User: What surface does this nanobody cover on its target, a bacterial YbhB/YbcL family Raf kinase inhibitor-like protein?

Target: MEEASVPSIELASPAFAGGEPIPPRYAKGNENLSPPLEWGMPPARTESFALVCDDPDAPGGTWVHWVIYNIPPDVRSLPEGMPRDAELGDGTRQGKNSWGHLGYDGPSPPSGTHRYYFKLYAVDGMLDLEPGATKKELLEMVEGHLLGRGELMGTYRK

Starting nanobody: QVQLQESGGGLVQTGGSLRLSCKASGRTSNIFIMAWSRQAPGKQREFVASIRWSGDSTYYSGSVKGRFTVSRDNAKETVYLQMNDLKPEDSAVYYCAATTLVRRGRLYYRYYYWGRGTQVTVSS

In silico complex, binder last:
Amino acid sequence: MEEASVPSIELASPAFAGGEPIPPRYAKGNENLSPPLEWGMPPARTESFALVCDDPDAPGGTWVHWVIYNIPPDVRSLPEGMPRDAELGDGTRQGKNSWGHLGYDGPSPPSGTHRYYFKLYAVDGMLDLEPGATKKELLEMVEGHLLGRGELMGTYRK
Amino acid sequence: QVQLQESGGGLVQTGGSLRLSCKASGRTSNIFIMAWSRQAPGKQREFVASIRWSGDSTYYSGSVKGRFTVSRDNAKETVYLQMNDLKPEDSAVYYCAATTLVRRGRLYYRYYYWGRGTQVTVSS
């Protein structure tokens, strides 16, 4: 697929190692804060980042936990507990998750252990995309403009 | 083509306050964001605060949140940084920045303009 042909960007969290449990602090039933994230050097010509968190293990299909885009190209990290505003003062915008909420909502698996993927996209421009976009709308706008991607997976069990 | 002029810097004691101003001129109708950054000797320039030129969206670095407030007056083409409860670690040259957008196809591209800076010195 076209996505696999772009350079990889290291994406990590100081709060959990890849493949390991996401701390309860970031779960919907608890404090429900977005986890801190950090990433490596983006490809040249990167003009913005987008990030999606989703759960492919949800009973009804992939469940979207976070949609955030137009992150400035000089940003290499997001702090814990990002605001839920549709738009931040640096031009960052947030979309709707599968609950219809702006910003991040954490893991809340009905049963068992689910995988939560944080997917970073380096984009060659700032997207002309209104606040409140869905994952689908975001990825349609990214298509043809993707310069690199990163991925971090964490697990959560109720 | 945006020109930026900072003012309001100076010497202040720990715990004091200062208000910085940044006057924009030139093609200011294209401004998307105004921001403040600062640079202490021997350190990298760091983000302080930003505000959308249109609307009320703001964003602050963690080190200044709760103490600093960014605001704007579009009629005067000016952005302000109110700095309260100042600490010695806030000492730096403070720079005003403007971001403009240029549309090309389905995307926008950011262009940055910087002021010359204004010195803030916080003494103990």

Model: Mostly acidic loops. CDR1 and CDR2 lie against target E87 to G91, while CDR3 follows D124 to D128 and reaches E47, N70 and M141. Numbering is sequential along each chain. All structures and binding changes here are computed rather than measured.

User: Imagine a mutant with I to K at position 33, L to Y at 107 and R to S at 110. How does its affinity compare?

Model: Predicted affinity is far lower than for the starting design, which remains the reference. There, binder I33 touches target D90, binder L107 rests against target L127 and H145, and binder R110 hydrogen-bonds to the target backbone at E47 and N70. The mutant has no reliable pose, and the substitutions' effects cannot be separated.

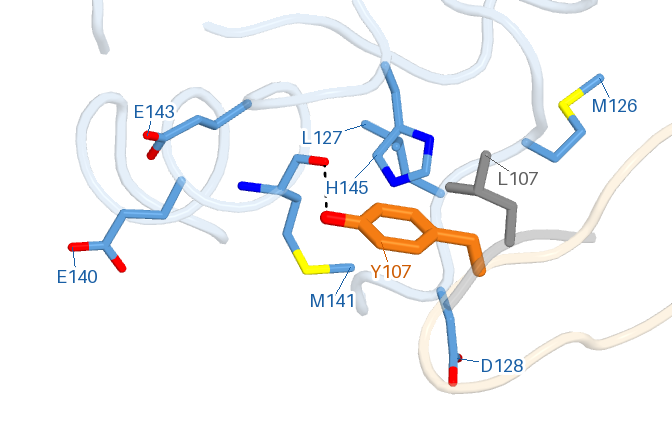
L to Y at position 107 near target L127, M141 and H145, with the old side chain gray, the new orange and target residues blue. Only one of the repeated predictions is pictured each time, with dashes for its possible hydrogen bonds; the text counts only contacts that most of the models share.

User: Should I prioritize I to R at position 33, S to V at 57 and Y to K at 109?

Model: No, predicted binding falls sharply. In the reference, binder I33 meets target D90, while binder S57 and Y109 hydrogen-bond to the target backbone at E87 and D124, respectively. Valine lacks serine's hydroxyl, but without a trustworthy pose the cause stays open.

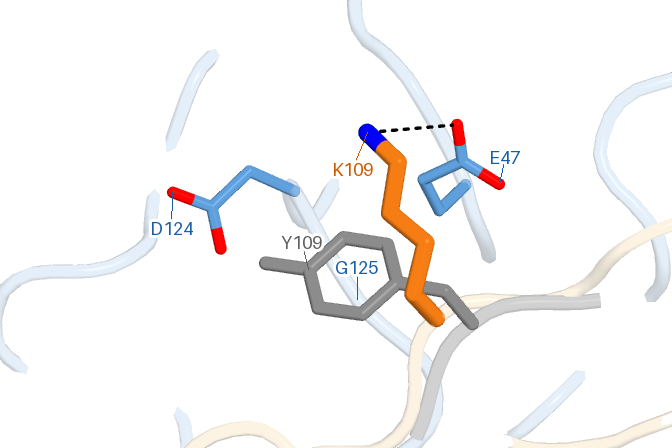
Y to K at position 109, beside target E47, D124 and G125.

User: What happens to binding if I introduce R to Y at position 110?

Model: It is predicted to decrease greatly. The arginine bonds to the backbone of target E47 and N70 and leans on M126. The mutant cannot be placed confidently, but a rigid ring probably cannot reproduce arginine's reach and multiple hydrogen-bond donors.

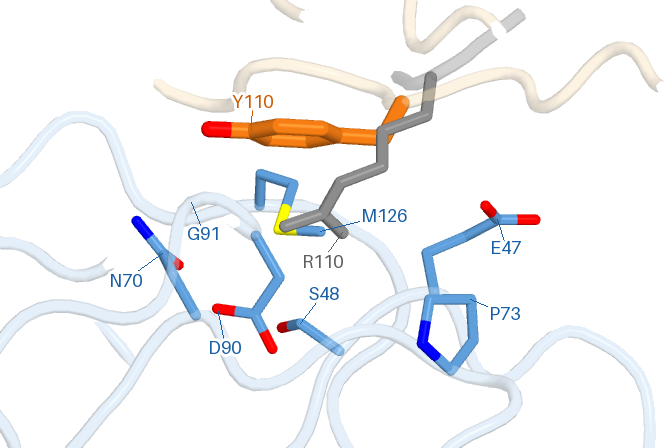
R to Y at position 110, with target E47, N70 and M126.

User: Evaluate R to L at position 52: better, worse or equivalent?

Model: A better predicted binder, and the new reference. Arginine forms a salt bridge with target E87 but sits near the positive R93. Leucine keeps the packing against target E87 and G89. Relief from repulsion plausibly outweighs losing both the bridge and a hydrogen bond from binder R106 to target E140.

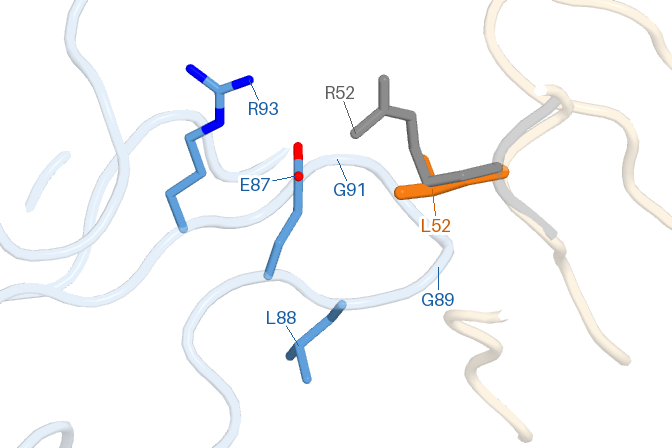
R to L at position 52, near target E87, G89 and R93.

User: How does affinity compare with only F to Y at position 32 added?

Model: Predicted affinity is higher, so this becomes the reference. The ring still lies against target G91 and M126, and the added hydroxyl hydrogen-bonds to E87, which likely explains the gain.

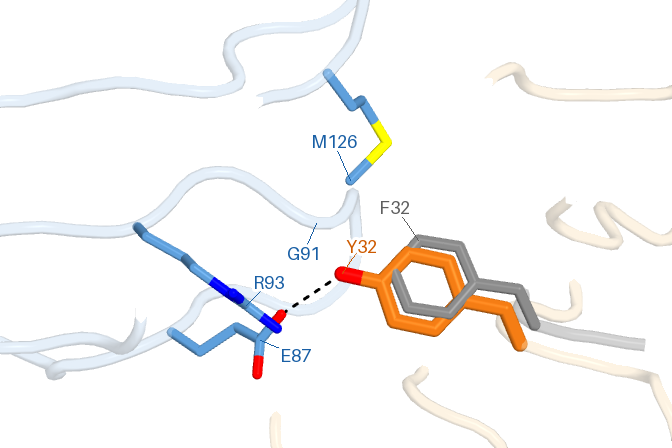
F to Y at position 32, with target E87, G91 and M126.

User: Is Y to H at position 32, with Y to V at 109 and R to V at 110, worth prioritizing?

Model: No, modelled binding drops steeply, and no dependable pose emerges. Valine side chains cannot make the hydrogen bonds that binder Y109 and R110 offer the target backbone, and histidine may not reach target E87. Any of these could contribute.

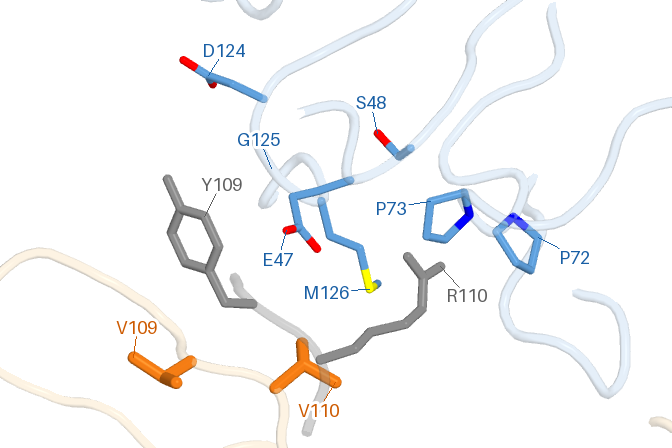
R to V at position 110 and Y to V at 109, laid onto the earlier design's pose near target E47, D124 and M126.

User: Suppose I introduce Y to R at position 32. What happens?

Model: Predicted binding decreases. The hydrogen bond to target E87 and the packing on G91 and M126 disappear, and the new positive charge sits near target R93, which probably repels it.

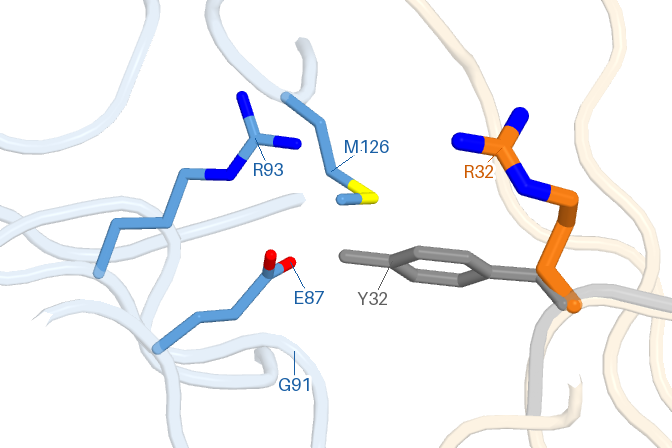
Y to R at position 32, near target E87, R93 and M126.

User: Is R to V at position 106 better, worse or equivalent?

Model: Worse, by prediction. In the current reference, this arginine lies against target M141, hydrogen-bonds to the E140 backbone and pairs its main chain with that of D128. Valine only grazes target D128, M141 and H145, apparently too short to fill the role.

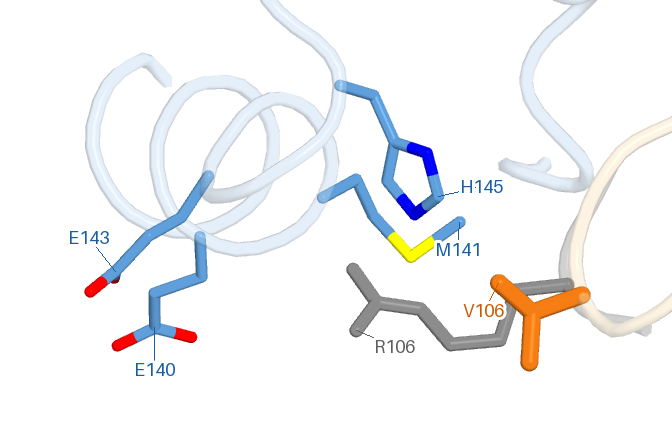
R to V at position 106, beside target E140, M141 and H145.

User: Picture the current reference with R to Y at position 110. How does affinity compare?

Model: It is again predicted to be far lower, with no credible pose. Here the arginine touches target P72 and M126 besides bonding to E47 and N70. The gains at binder positions 32 and 52 do not appear to compensate for its removal.

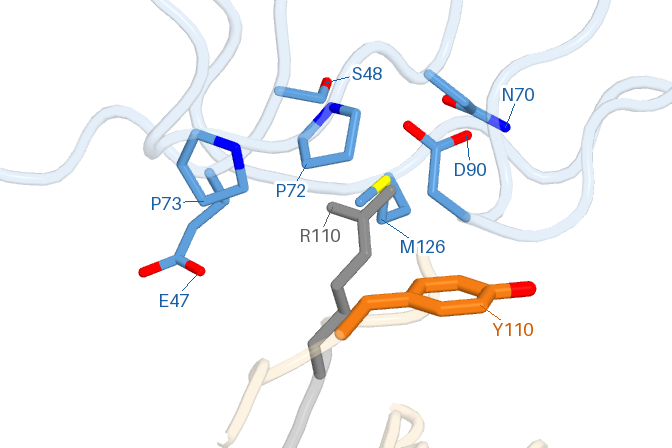
R to Y at position 110, among target E47, N70, P72 and M126.

User: Should I prioritize S to T at position 57, Y to L at 109 and R to T at 110?

Model: No, computed binding falls heavily. All three original residues hydrogen-bond to the target backbone, and the mutant's placement is uncertain. Losing binder R110 is a reasonable suspect, though this mutant does not isolate it.

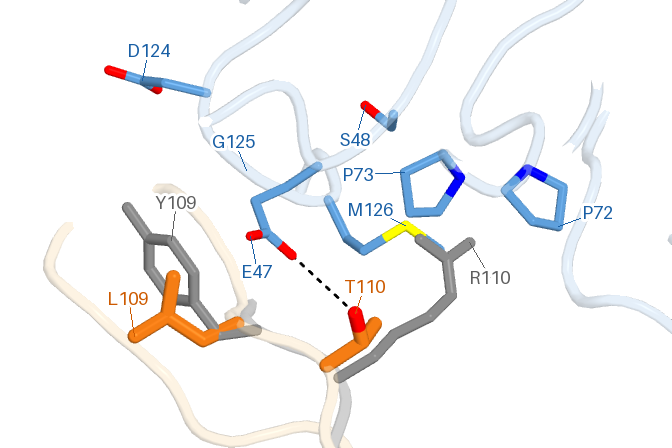
R to T at position 110 and Y to L at 109, near target E47, D124 and M126.

User: What happens with T to I at position 99, Y to R at 109 and Y to Q at 111?

Model: Predicted binding increases, and all three enter the reference. The contacts do not explain why. Binder positions 99 and 111 make no lasting target contact before or after. Position 109 gives up its packing and its bond to target D124, merely brushing E47, while binder R106 loses its backbone bond to target D128 and binder L107 its contact with target D124. No single substitution can take the credit.

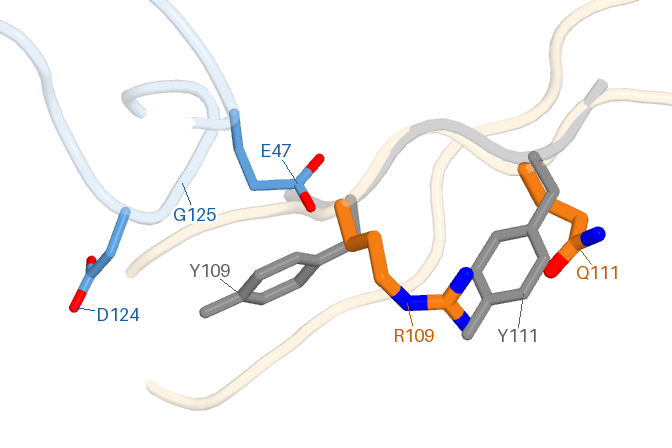
Y to R at position 109 and Y to Q at 111, with target E47, D124 and G125.

User: Evaluate Y to F at position 108.

Model: Equivalent in predicted binding, so the reference keeps tyrosine. Both residues rest on target D128 and form a main-chain hydrogen bond with M126, suggesting that the hydroxyl adds little.

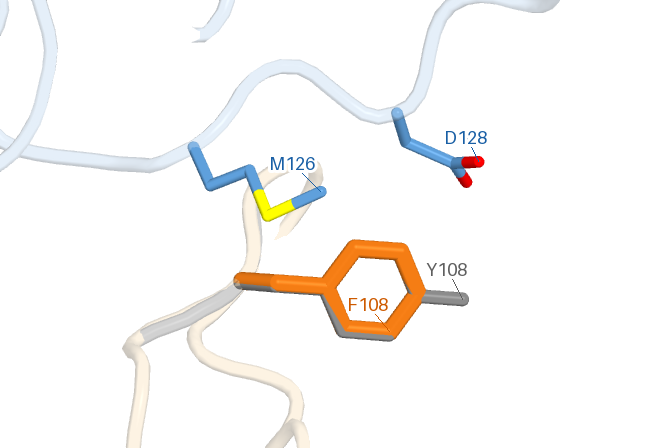
Y to F at position 108, beside target M126 and D128.

User: Imagine Y to G at position 32, S to F at 50 and L to Q at 52. Where does affinity land?

Model: Below the reference, as modelled. Glycine loses the tyrosine's contacts. Phenylalanine presses against target G89 and D90 where serine hydrogen-bonds to their backbone, and glutamine trades leucine's packing for a bond to the target L88 backbone. Each substitution's share of the loss is unresolved.

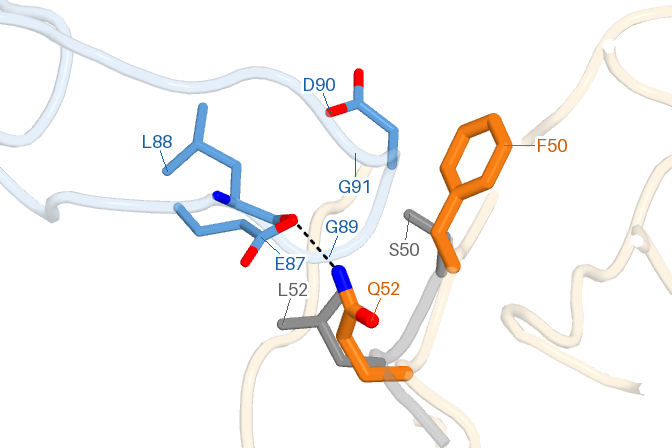
L to Q at position 52 and S to F at 50, along target E87 to G91.

User: Does Y to R at position 108 deserve priority?

Model: Not particularly: predicted binding is about unchanged, and the reference stands. Arginine keeps the main-chain bond to target M126 and gains a salt bridge with D128, while binder Y32 loses contact with target M126. These may offset each other, or the bridge may be worth little.

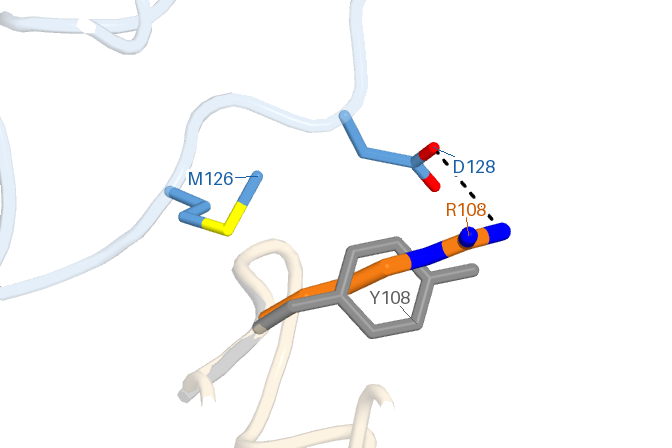
Y to R at position 108, with target M126 and D128.

User: If I introduce L to I at position 101, what happens?

Model: Binding is expected to stay put, so leucine remains. Both side chains touch target M126, and similarly sized hydrophobic groups seem to serve equally.

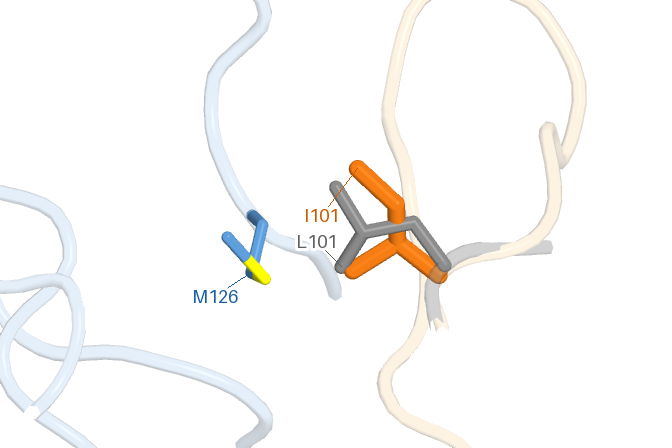
L to I at position 101, against target M126.

User: Which design comes out best overall?

Model: The one with F to Y at position 32, R to L at 52, T to I at 99, Y to R at 109 and Y to Q at 111. It is predicted to bind far better than the start, with a confidently modelled interface.

Its sequence: QVQLQESGGGLVQTGGSLRLSCKASGRTSNIYIMAWSRQAPGKQREFVASILWSGDSTYYSGSVKGRFTVSRDNAKETVYLQMNDLKPEDSAVYYCAAITLVRRGRLYRRQYYWGRGTQVTVSS

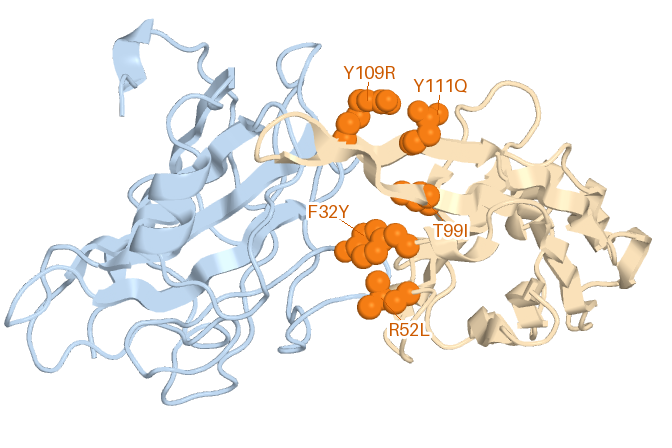
The final complex, with the target pale blue, the binder pale orange and side chains that differ from the start as orange spheres.

User: What does this target want from a binder?

Model: In CDR3, the predictions favor arginines at 110 and 106, long hydrogen-bond donors that reach the target backbone. Every mutant lacking binder R110 fares far worse, although only tyrosine is tried there alone. Binder L101 and L107 supply hydrophobic packing, while position 108 bonds through its main chain and accepts tyrosine, phenylalanine or arginine. Tyrosine at 109 is dispensable, at least when arginine replaces it alongside the substitutions at 99 and 111.

Along target E87 to G91, the predictions favor binder Y32, which both packs and hydrogen-bonds, and an uncharged leucine at 52, with binder S50, S57 and T58 holding the target backbone. They argue against shortening the two anchoring arginines, and against positive charge at binder 32 or 52, close to target R93, however acidic the surrounding surface looks.